# Design review: an antibody Fv against a Meloidogyne CID domain-containing protein

Target, a CID domain-containing protein from Meloidogyne: MVSASEAAEEYRAVLSDLSRNDKTQINLLTILAEDYASYSSEIVGVIEETLYKCSVPLKIVMLYVIDSIVKNVQITGGYRELFAKKIVDMIVHVFKEVDIS

Starting Fv, with heavy (HC) and light (LC) chains each numbered sequentially: VH: EVQLQESGPSLVKPSQTLSLTCSVTGDLVARALLSWIRKFPGNKLEYMGYILTRGSTYYHPSLKSRISITRDTSKNQHYLQLSSVTTEDTATYYCANYFITYWGEGTLVTVSA VL: DIVLTQSPATLSVTPGDSVSLSCRASQSIDDYLHWYQQKSHESPRLLIKYATQLESGIPSRFSGSGSGTDFTLSINSVETEDFGMYFCQQRYDEPFTFGGGTKLEIK

Predicted structure:
Amino acid sequence: MVSASEAAEEYRAVLSDLSRNDKTQINLLTILAEDYASYSSEIVGVIEETLYKCSVPLKIVMLYVIDSIVKNVQITGGYRELFAKKIVDMIVHVFKEVDIS
Amino acid sequence: EVQLQESGPSLVKPSQTLSLTCSVTGDLVARALLSWIRKFPGNKLEYMGYILTRGSTYYHPSLKSRISITRDTSKNQHYLQLSSVTTEDTATYYCANYFITYWGEGTLVTVSA
Amino acid sequence: DIVLTQSPATLSVTPGDSVSLSCRASQSIDDYLHWYQQKSHESPRLLIKYATQLESGIPSRFSGSGSGTDFTLSINSVETEDFGMYFCQQRYDEPFTFGGGTKLEIK
Repeated sequence: MVSASEAAEEYRAVLSDLSRNDKTQINLLTILAEDYASYSSEIVGVIEETLYKCSVPLKIVMLYVIDSIVKNVQITGGYRELFAKKIVDMIVHVFKEVDIS
Repeated sequence: EVQLQESGPSLVKPSQTLSLTCSVTGDLVARALLSWIRKFPGNKLEYMGYILTRGSTYYHPSLKSRISITRDTSKNQHYLQLSSVTTEDTATYYCANYFITYWGEGTLVTVSA
Repeated sequence: DIVLTQSPATLSVTPGDSVSLSCRASQSIDDYLHWYQQKSHESPRLLIKYATQLESGIPSRFSGSGSGTDFTLSINSVETEDFGMYFCQQRYDEPFTFGGGTKLEIK
């Protein structure tokens, strides 16, 4: 069985390959989030960490990843609720970083 | 650096099951989301399928009835099984990451009586 | 399935020539087209991603152009190490498919 830390590490590795708004790559990340829905808190943590640390252009792409998960993983994992707690801060961060650049 | 190495028998008889192992090494072990591709005589490439997790696989529709792709994360190994082979399955078999940016060395499997 | 048609099947050139290889998709694939090189007894190597982006470590004499259905790989001043097979691949929709290849050979 895959552990929570293994699931998070796999997700982080796949996420690290994302460099642009690539629909097949975002779909892959969405499928993986659904497959690891038992560890949804850990997956959301990886996404949050990456969004704050990554380059400004990639921050916008990270919002597309979140949108894809919330829209397409509707029943399992509780992603909508988990992201709802964080999304305002994330959006504010992205807009501030875009304005500075 | 990611390294991918295919292994398994180089000769398989018709009607048997072709079984290959892909071993993944290097600093990107956790990213070994695997695709299998084969190259036929005459240089035709066919994407066979992938595995992401234990629950998510994709198989090319023409192979779906005969193919199984599995993984063992504790060994950093991925497995291809292709049942009921014929001489038309003779090819060089490669493993690669999901987006096919890193290829294994390939292994020739000949299906012959 | 999305069909990729490569032409010509074989291209015979002298080192120093500049060449273009064509890949045509059966439907629009935006810029989700990638180019690979495979030399004899080697594994394929990624040259160009997303139609135009040169992969790290690939010589600048290689370039890609096109979007939609018509794509071109160009080699400016072919070198002896460039001879081999060239494949295009689409990653727009599964199954991800390959073109039939172009063999670049010495005249």

All structures and binding outcomes here are computed predictions, and none has been measured.

## 1. HC Phe99 to Asn

HC Phe99, in CDR-H3, rests against target Gln25 and Leu28. With Asn here, predicted binding improves greatly. Asn99 hydrogen bonds to the target's Asp17 backbone and to Gln25, while HC Tyr50 gains contact with Leu28. A small amide probably suits these polar partners better than a phenyl ring. This variant becomes the current lead.

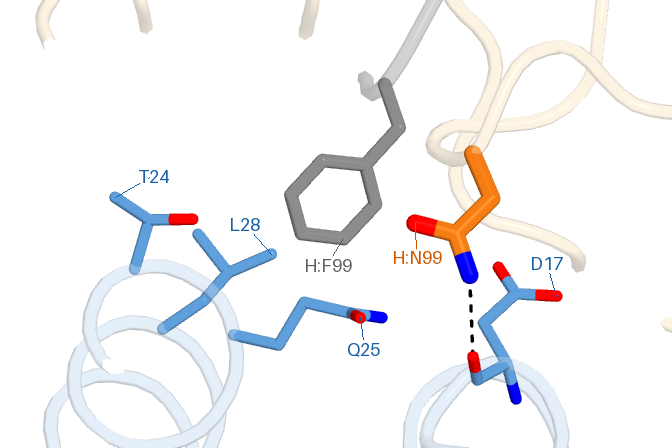
HC Phe99 (gray) to Asn (orange), with target Asp17, Thr24, Gln25 and Leu28 in blue. Here and below, any dashes link polar atoms that lie close in one sampled model; the description keeps to bonds found in a majority of the models.

## 2. HC Val29 to Pro

HC Val29, in CDR-H1, has no lasting target contact. Per the model, Pro probably leaves recognition intact. It makes no lasting contact either, which may explain the tolerance. HC Arg31 gains a salt bridge to target Glu6 without evident benefit, and the current lead stays.

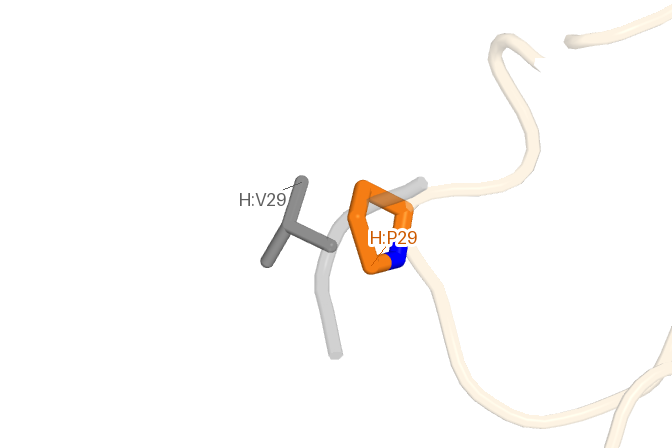
HC Val29 to Pro, with no target residue near enough to draw.

## 3. HC Arg31 to Tyr, Tyr98 to Ser; LC Asp31 to Pro, Tyr32 to Arg

HC Arg31 has no stable partner, and HC Tyr98 in CDR-H3 touches target Leu28. In CDR-L1, Asp31 pairs with target Arg20, while Tyr32 contacts Asp22 and Lys23. With these substitutions in place, predicted binding is far weaker than for the current lead. No reliable pose emerges. Removing an acid and adding a base near Arg20 and Lys23 may contribute.

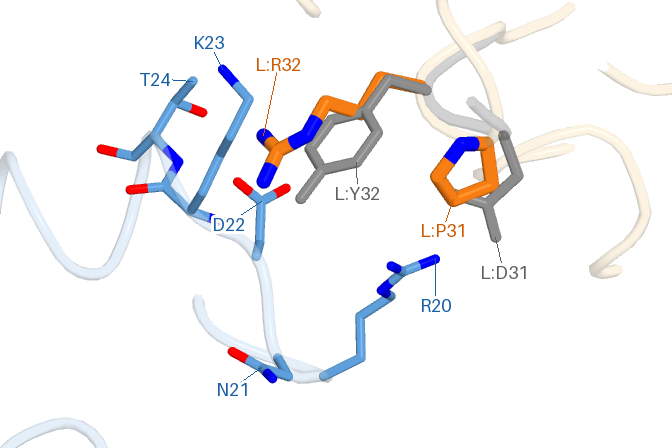
LC Tyr32 to Arg and Asp31 to Pro, overlaid on the earlier pose beside target Arg20 through Thr24.

## 4. HC Arg31 to Lys, Arg54 to Met; LC Tyr32 to Ile

HC Arg31 lacks a steady contact, HC Arg54 in CDR-H2 grazes target Met1, and LC Tyr32 lies against Asp22 and hydrogen bonds to the Lys23 backbone. Together, the substitutions are predicted to help binding.

The pose shifts. HC Met54 settles against target Asp35 and Tyr36, LC Ile32 meets Arg20 and Asp22, and HC Lys31 stays free. HC Val29 now reaches Glu9, and HC Leu33 trades Leu28 for Glu10 and Leu32. The new packing apparently outweighs the lost HC Arg71–Glu10 salt bridge and HC Asn99–Gln25 hydrogen bond, though no substitution can be credited alone. All three carry forward in the current lead.

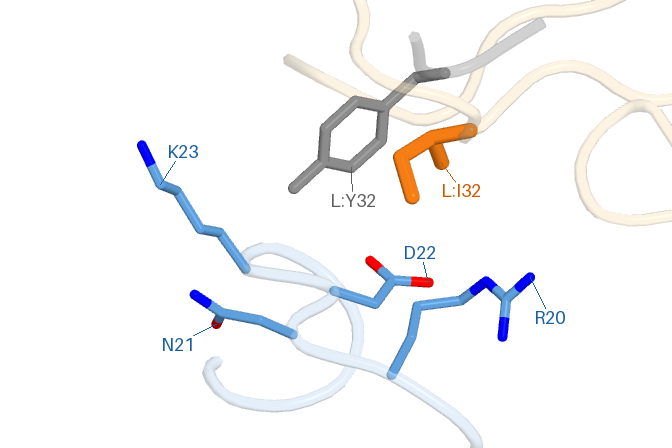
LC Tyr32 to Ile, beside target Arg20, Asn21, Asp22 and Lys23.

## 5. HC Leu52 to Val, Ser56 to Arg, Tyr98 to Phe; LC Tyr50 to Gln

In CDR-H2, Leu52 covers target Leu28, Ile31 and Leu32, and Ser56 hydrogen bonds to Asp35. HC Tyr98 hydrogen bonds to target Asp17, as LC Tyr50 in CDR-L2 does to Asp22. Predicted binding deteriorates sharply after these substitutions.

HC Val52 keeps only Leu32, and both tyrosine bonds disappear. HC Arg56 forms salt bridges with Glu34 and Asp35, and LC Gln50 bonds to Ser19 and the Asp17 backbone, but these gains seem not to compensate.

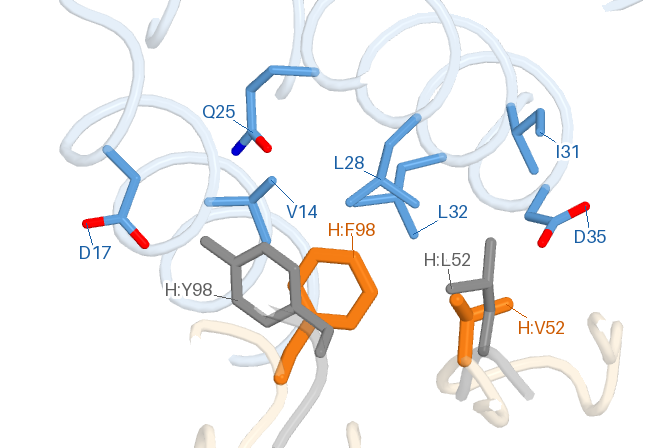
HC Leu52 to Val and Tyr98 to Phe, with target residues including Asp17, Leu28, Ile31 and Leu32.

## 6. HC Val29 to Leu, Leu33 to Val; LC Ile32 to Tyr, Glu55 to Leu

In CDR-H1, Val29 touches target Glu9 and Ala13, and Leu33 touches Glu10 and Leu32. LC Ile32 meets Arg20 and Asp22, while Glu55 in CDR-L2 has no steady partner. Modelled binding comes out weaker than for the current lead.

LC Tyr32 regains Lys23, but HC Leu29 disengages, Val33 only skims Val14, and Tyr98 loses its Asp17 bond. The light chain's gain may come at the heavy chain's expense.

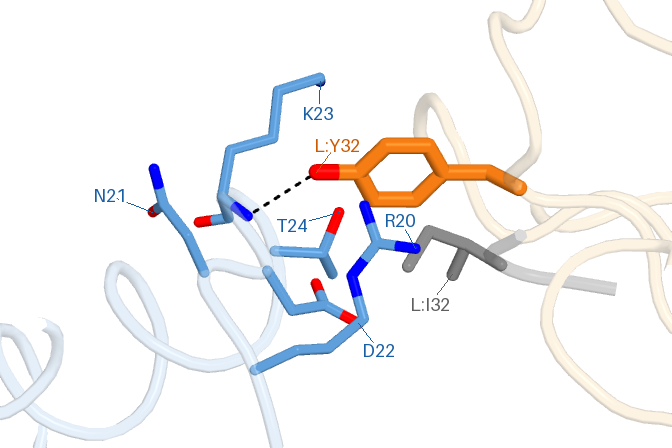
LC Ile32 to Tyr, beside target Arg20 through Thr24.

## 7. HC Tyr98 to Phe; LC Asp93 to Thr, Phe96 to Asn

HC Tyr98 contacts target Val14, Asp17 and Leu28. In CDR-L3, Asp93 brushes target Thr24 and Phe96 rests on it. With these substitutions, predicted binding weakens greatly. LC Asn96 hydrogen bonds to Thr24, but HC Phe98 retains only Leu28, and CDR-H1 contacts fall away. The missing hydroxyl, also absent in variant 5, is a plausible cause.

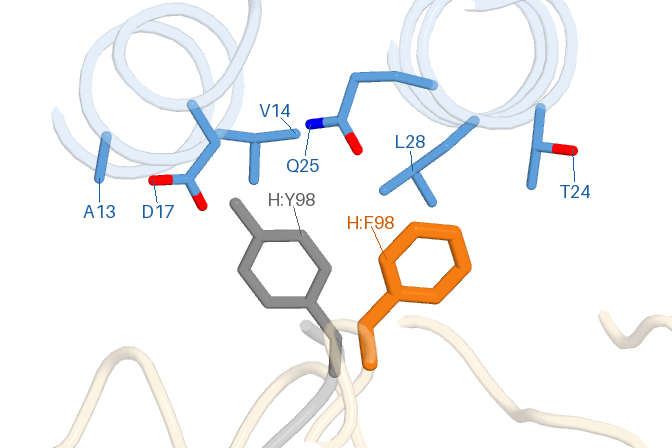
HC Tyr98 to Phe, with target residues including Val14, Asp17 and Leu28.

## 8. HC Leu33 to Phe, Tyr98 to Arg; LC Arg91 to Lys, Phe96 to Trp

HC Leu33 spans target Glu10 and Leu32, HC Tyr98 links Asp17 with Val14 and Leu28, and both CDR-L3 residues contact Thr24. Per the model, this set probably impairs recognition severely.

The Thr24 contacts survive. HC Arg98 forms a salt bridge with Asp17 but leaves Leu28, and HC Phe33 moves onto Leu28, away from Leu32. Charge pairing with Asp17 seems insufficient when the surrounding packing changes.

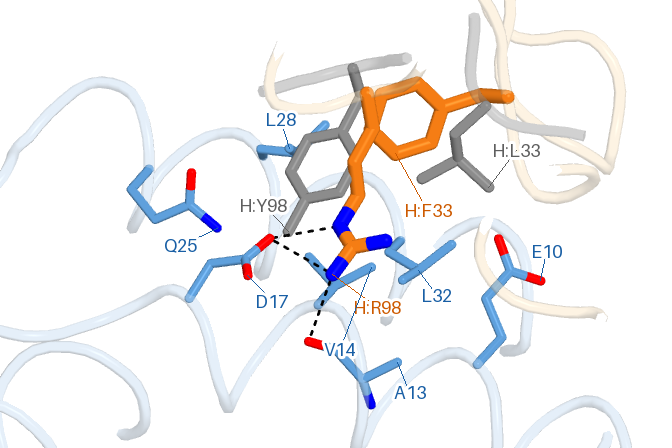
HC Tyr98 to Arg and Leu33 to Phe, with target residues including Glu10, Asp17, Leu28 and Leu32.

## 9. HC Leu33 to Tyr, Tyr50 to Leu, Tyr98 to Leu; LC Tyr92 to Phe

HC Leu33 contacts target Glu10 and Leu32, and HC Tyr98 bonds to Asp17. HC Tyr50 in CDR-H2 grazes Leu28 and Ile31, and LC Tyr92 in CDR-L3 grazes Lys23 and Thr24. With these substitutions in place, computed binding is far weaker than for the current lead. The model finds no dependable pose, so contacts cannot explain the result.

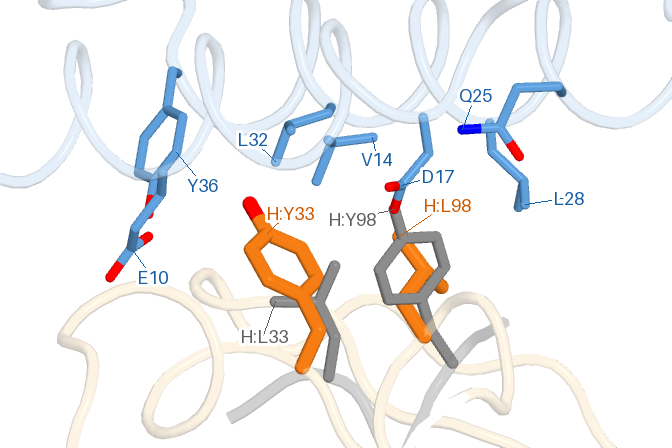
HC Tyr98 to Leu and Leu33 to Tyr, with target residues including Val14, Asp17, Leu28 and Leu32.

## 10. LC Tyr50 to Phe

LC Tyr50 lies against target Arg20 and hydrogen bonds to Asp22. Phe is predicted to hurt binding badly. The ring still meets Arg20, but the Asp22 bond is gone. Since only the hydroxyl is removed, that bond appears central to holding this target loop.

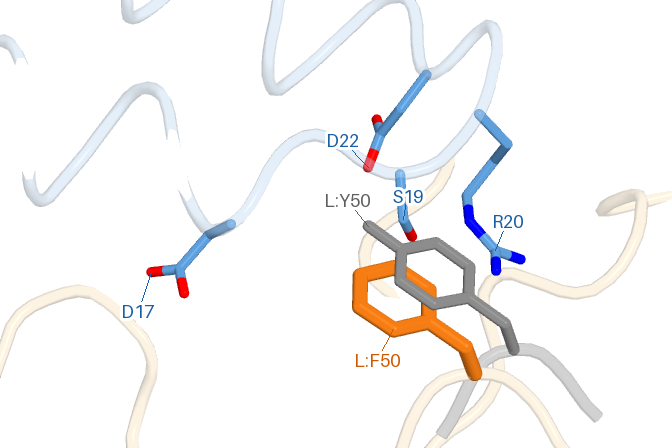
LC Tyr50 to Phe, with target Asp17, Ser19, Arg20 and Asp22.

## 11. HC Tyr98 to Phe

HC Tyr98 sits against target Val14 and Leu28 and hydrogen bonds to Asp17. After this lone substitution, predicted binding deteriorates sharply. Phe98 touches all three but cannot make the bond, and HC Leu33 and Leu52 both lose target Leu32. The hydroxyl probably helps position the wider heavy-chain interface, and its loss could account for much of the drop in variants 5 and 7.

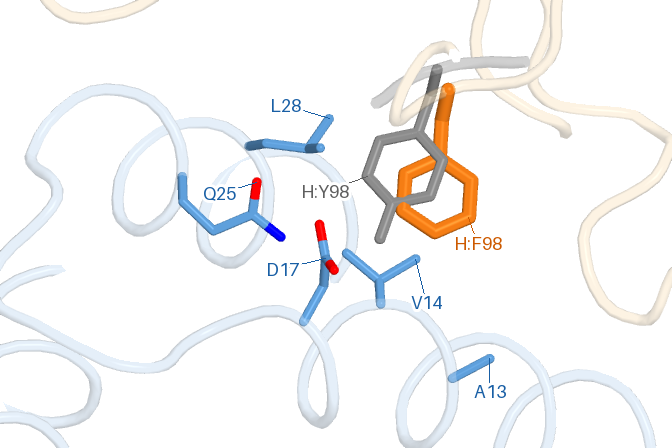
HC Tyr98 to Phe, with target Ala13, Val14, Asp17, Gln25 and Leu28.

## 12. HC Val29 to Asn

HC Val29 rests on target Glu9 and Ala13. With Asn, modelled binding comes out weaker than for the current lead. Asn29 keeps only Ala13, and HC Leu33 loses Glu10 and Leu32. In this pose, a compact nonpolar side chain probably seats CDR-H1 better than an amide.

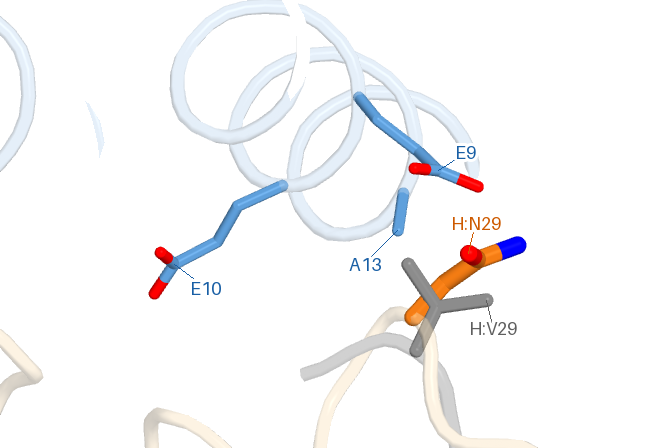
HC Val29 to Asn, beside target Glu9, Glu10 and Ala13.

## 13. HC Leu33 to Glu, Tyr50 to Arg, Ser56 to His; LC Asp31 to Ser

HC Leu33 touches target Glu10 and Leu32, HC Tyr50 skims Leu28 and Ile31, HC Ser56 bonds to Asp35, and LC Asp31 pairs with Arg20. With these substitutions, predicted binding weakens greatly. No trustworthy pose results. Charges beside the target's leucines, repulsion from Glu10 and removal of the Arg20 salt bridge are all possible causes.

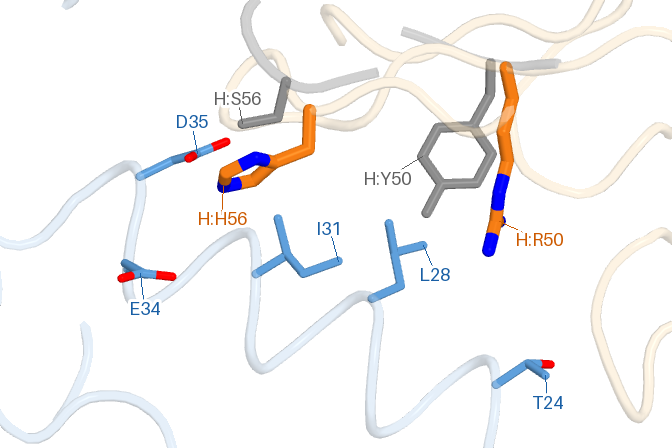
HC Ser56 to His and Tyr50 to Arg, overlaid on the earlier pose near target Leu28, Ile31, Glu34 and Asp35.

## 14. HC Val29 to Pro, Ala30 to Thr, Leu52 to Thr; LC Arg91 to Ser

HC Val29 touches target Glu9 and Ala13, HC Ala30 brushes Glu10 and Val14, and HC Leu52 covers Leu28, Ile31 and Leu32. LC Arg91 bonds to Thr24 through its backbone. Per the model, this set probably enhances recognition.

HC Pro29 keeps valine's contacts, Thr30 meets Ala13, and Met54 reaches Val2. HC Thr52 retains Leu32 and adds a hydrogen bond to Asp35, which the similarly sized Val of variant 5 cannot make. LC Ser91 preserves the backbone bond. The added contacts may explain the gain, though none is tested alone. This variant becomes the current lead.

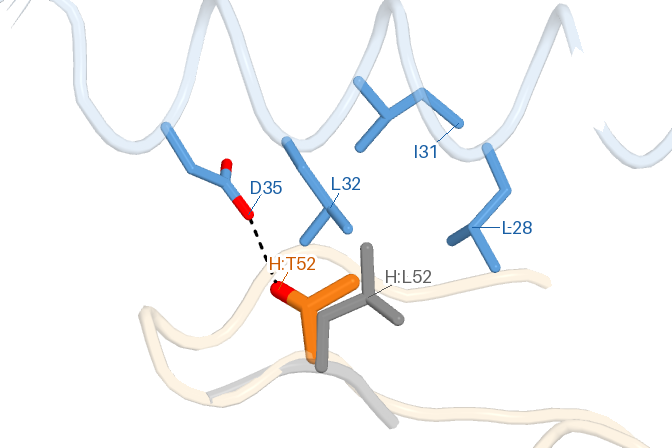
HC Leu52 to Thr, with target Leu28, Ile31, Leu32 and Asp35.

## 15. HC Leu33 to Ile

HC Leu33 spans target Glu10 and Leu32. With Ile in place, predicted binding is weaker than for the current lead. Ile33 trades Glu10 for Leu28, while HC Pro29 loses Glu9 and Ala13 and HC Met54 loses Val2. Branching nearer the backbone probably alters how CDR-H1 sits, so hydrophobicity alone seems insufficient.

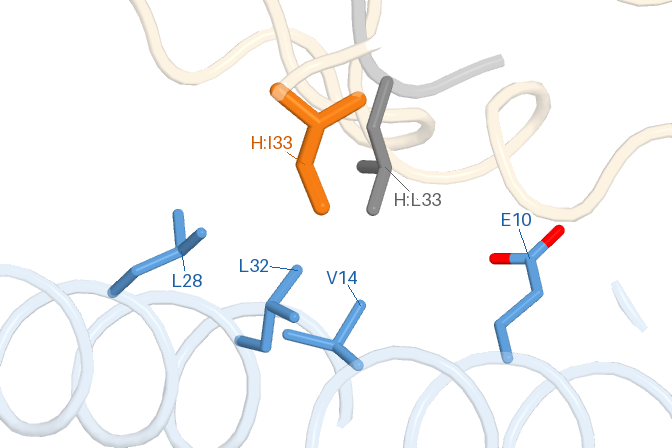
HC Leu33 to Ile, with target Glu10, Val14, Leu28 and Leu32.

## The final design and what the target wants

Variant 14 is the best overall, combining the substitutions of variants 1, 4 and 14. Its interface is modelled with confidence, and its predicted binding is far stronger than the starting Fv's.

Final sequence: VH: EVQLQESGPSLVKPSQTLSLTCSVTGDLPTKALLSWIRKFPGNKLEYMGYITTMGSTYYHPSLKSRISITRDTSKNQHYLQLSSVTTEDTATYYCANYNITYWGEGTLVTVSA VL: DIVLTQSPATLSVTPGDSVSLSCRASQSIDDILHWYQQKSHESPRLLIKYATQLESGIPSRFSGSGSGTDFTLSINSVETEDFGMYFCQQSYDEPFTFGGGTKLEIK

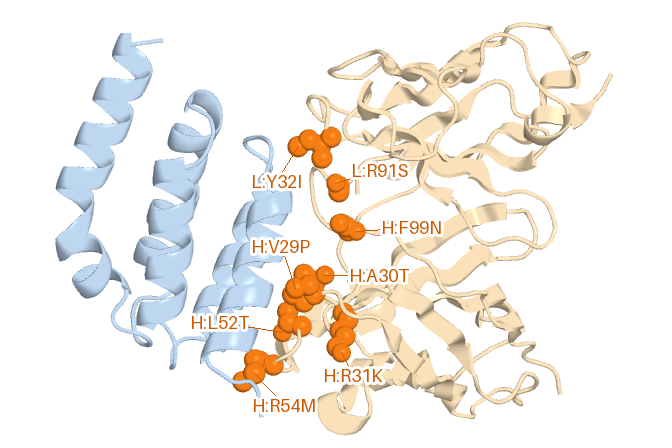
The final complex, with the target pale blue, the binder pale orange and side chains that differ from the start as orange spheres.

The predictions favor tyrosines at HC 98 and LC 50, whose rings pack against the target while their hydroxyls bond to Asp17 and Asp22. They also favor a small amide at HC 99 facing Asp17, Leu at HC 33 between Glu10 and Leu32, and compact, nonpolar Pro or Val at HC 29 against Glu9 and Ala13.

With less direct evidence, they favor small hydroxyl side chains at HC 52 and 56 for target Asp35, Met at HC 54 against Tyr36, and Asp and Ile at LC 31 and 32 for Arg20 and Asp22. LC 91 holds Thr24 through its backbone and accepts a small side chain.

They argue against removing either key hydroxyl, reshaping HC Leu33, placing Asn at HC 29, or giving up established packing for new salt bridges.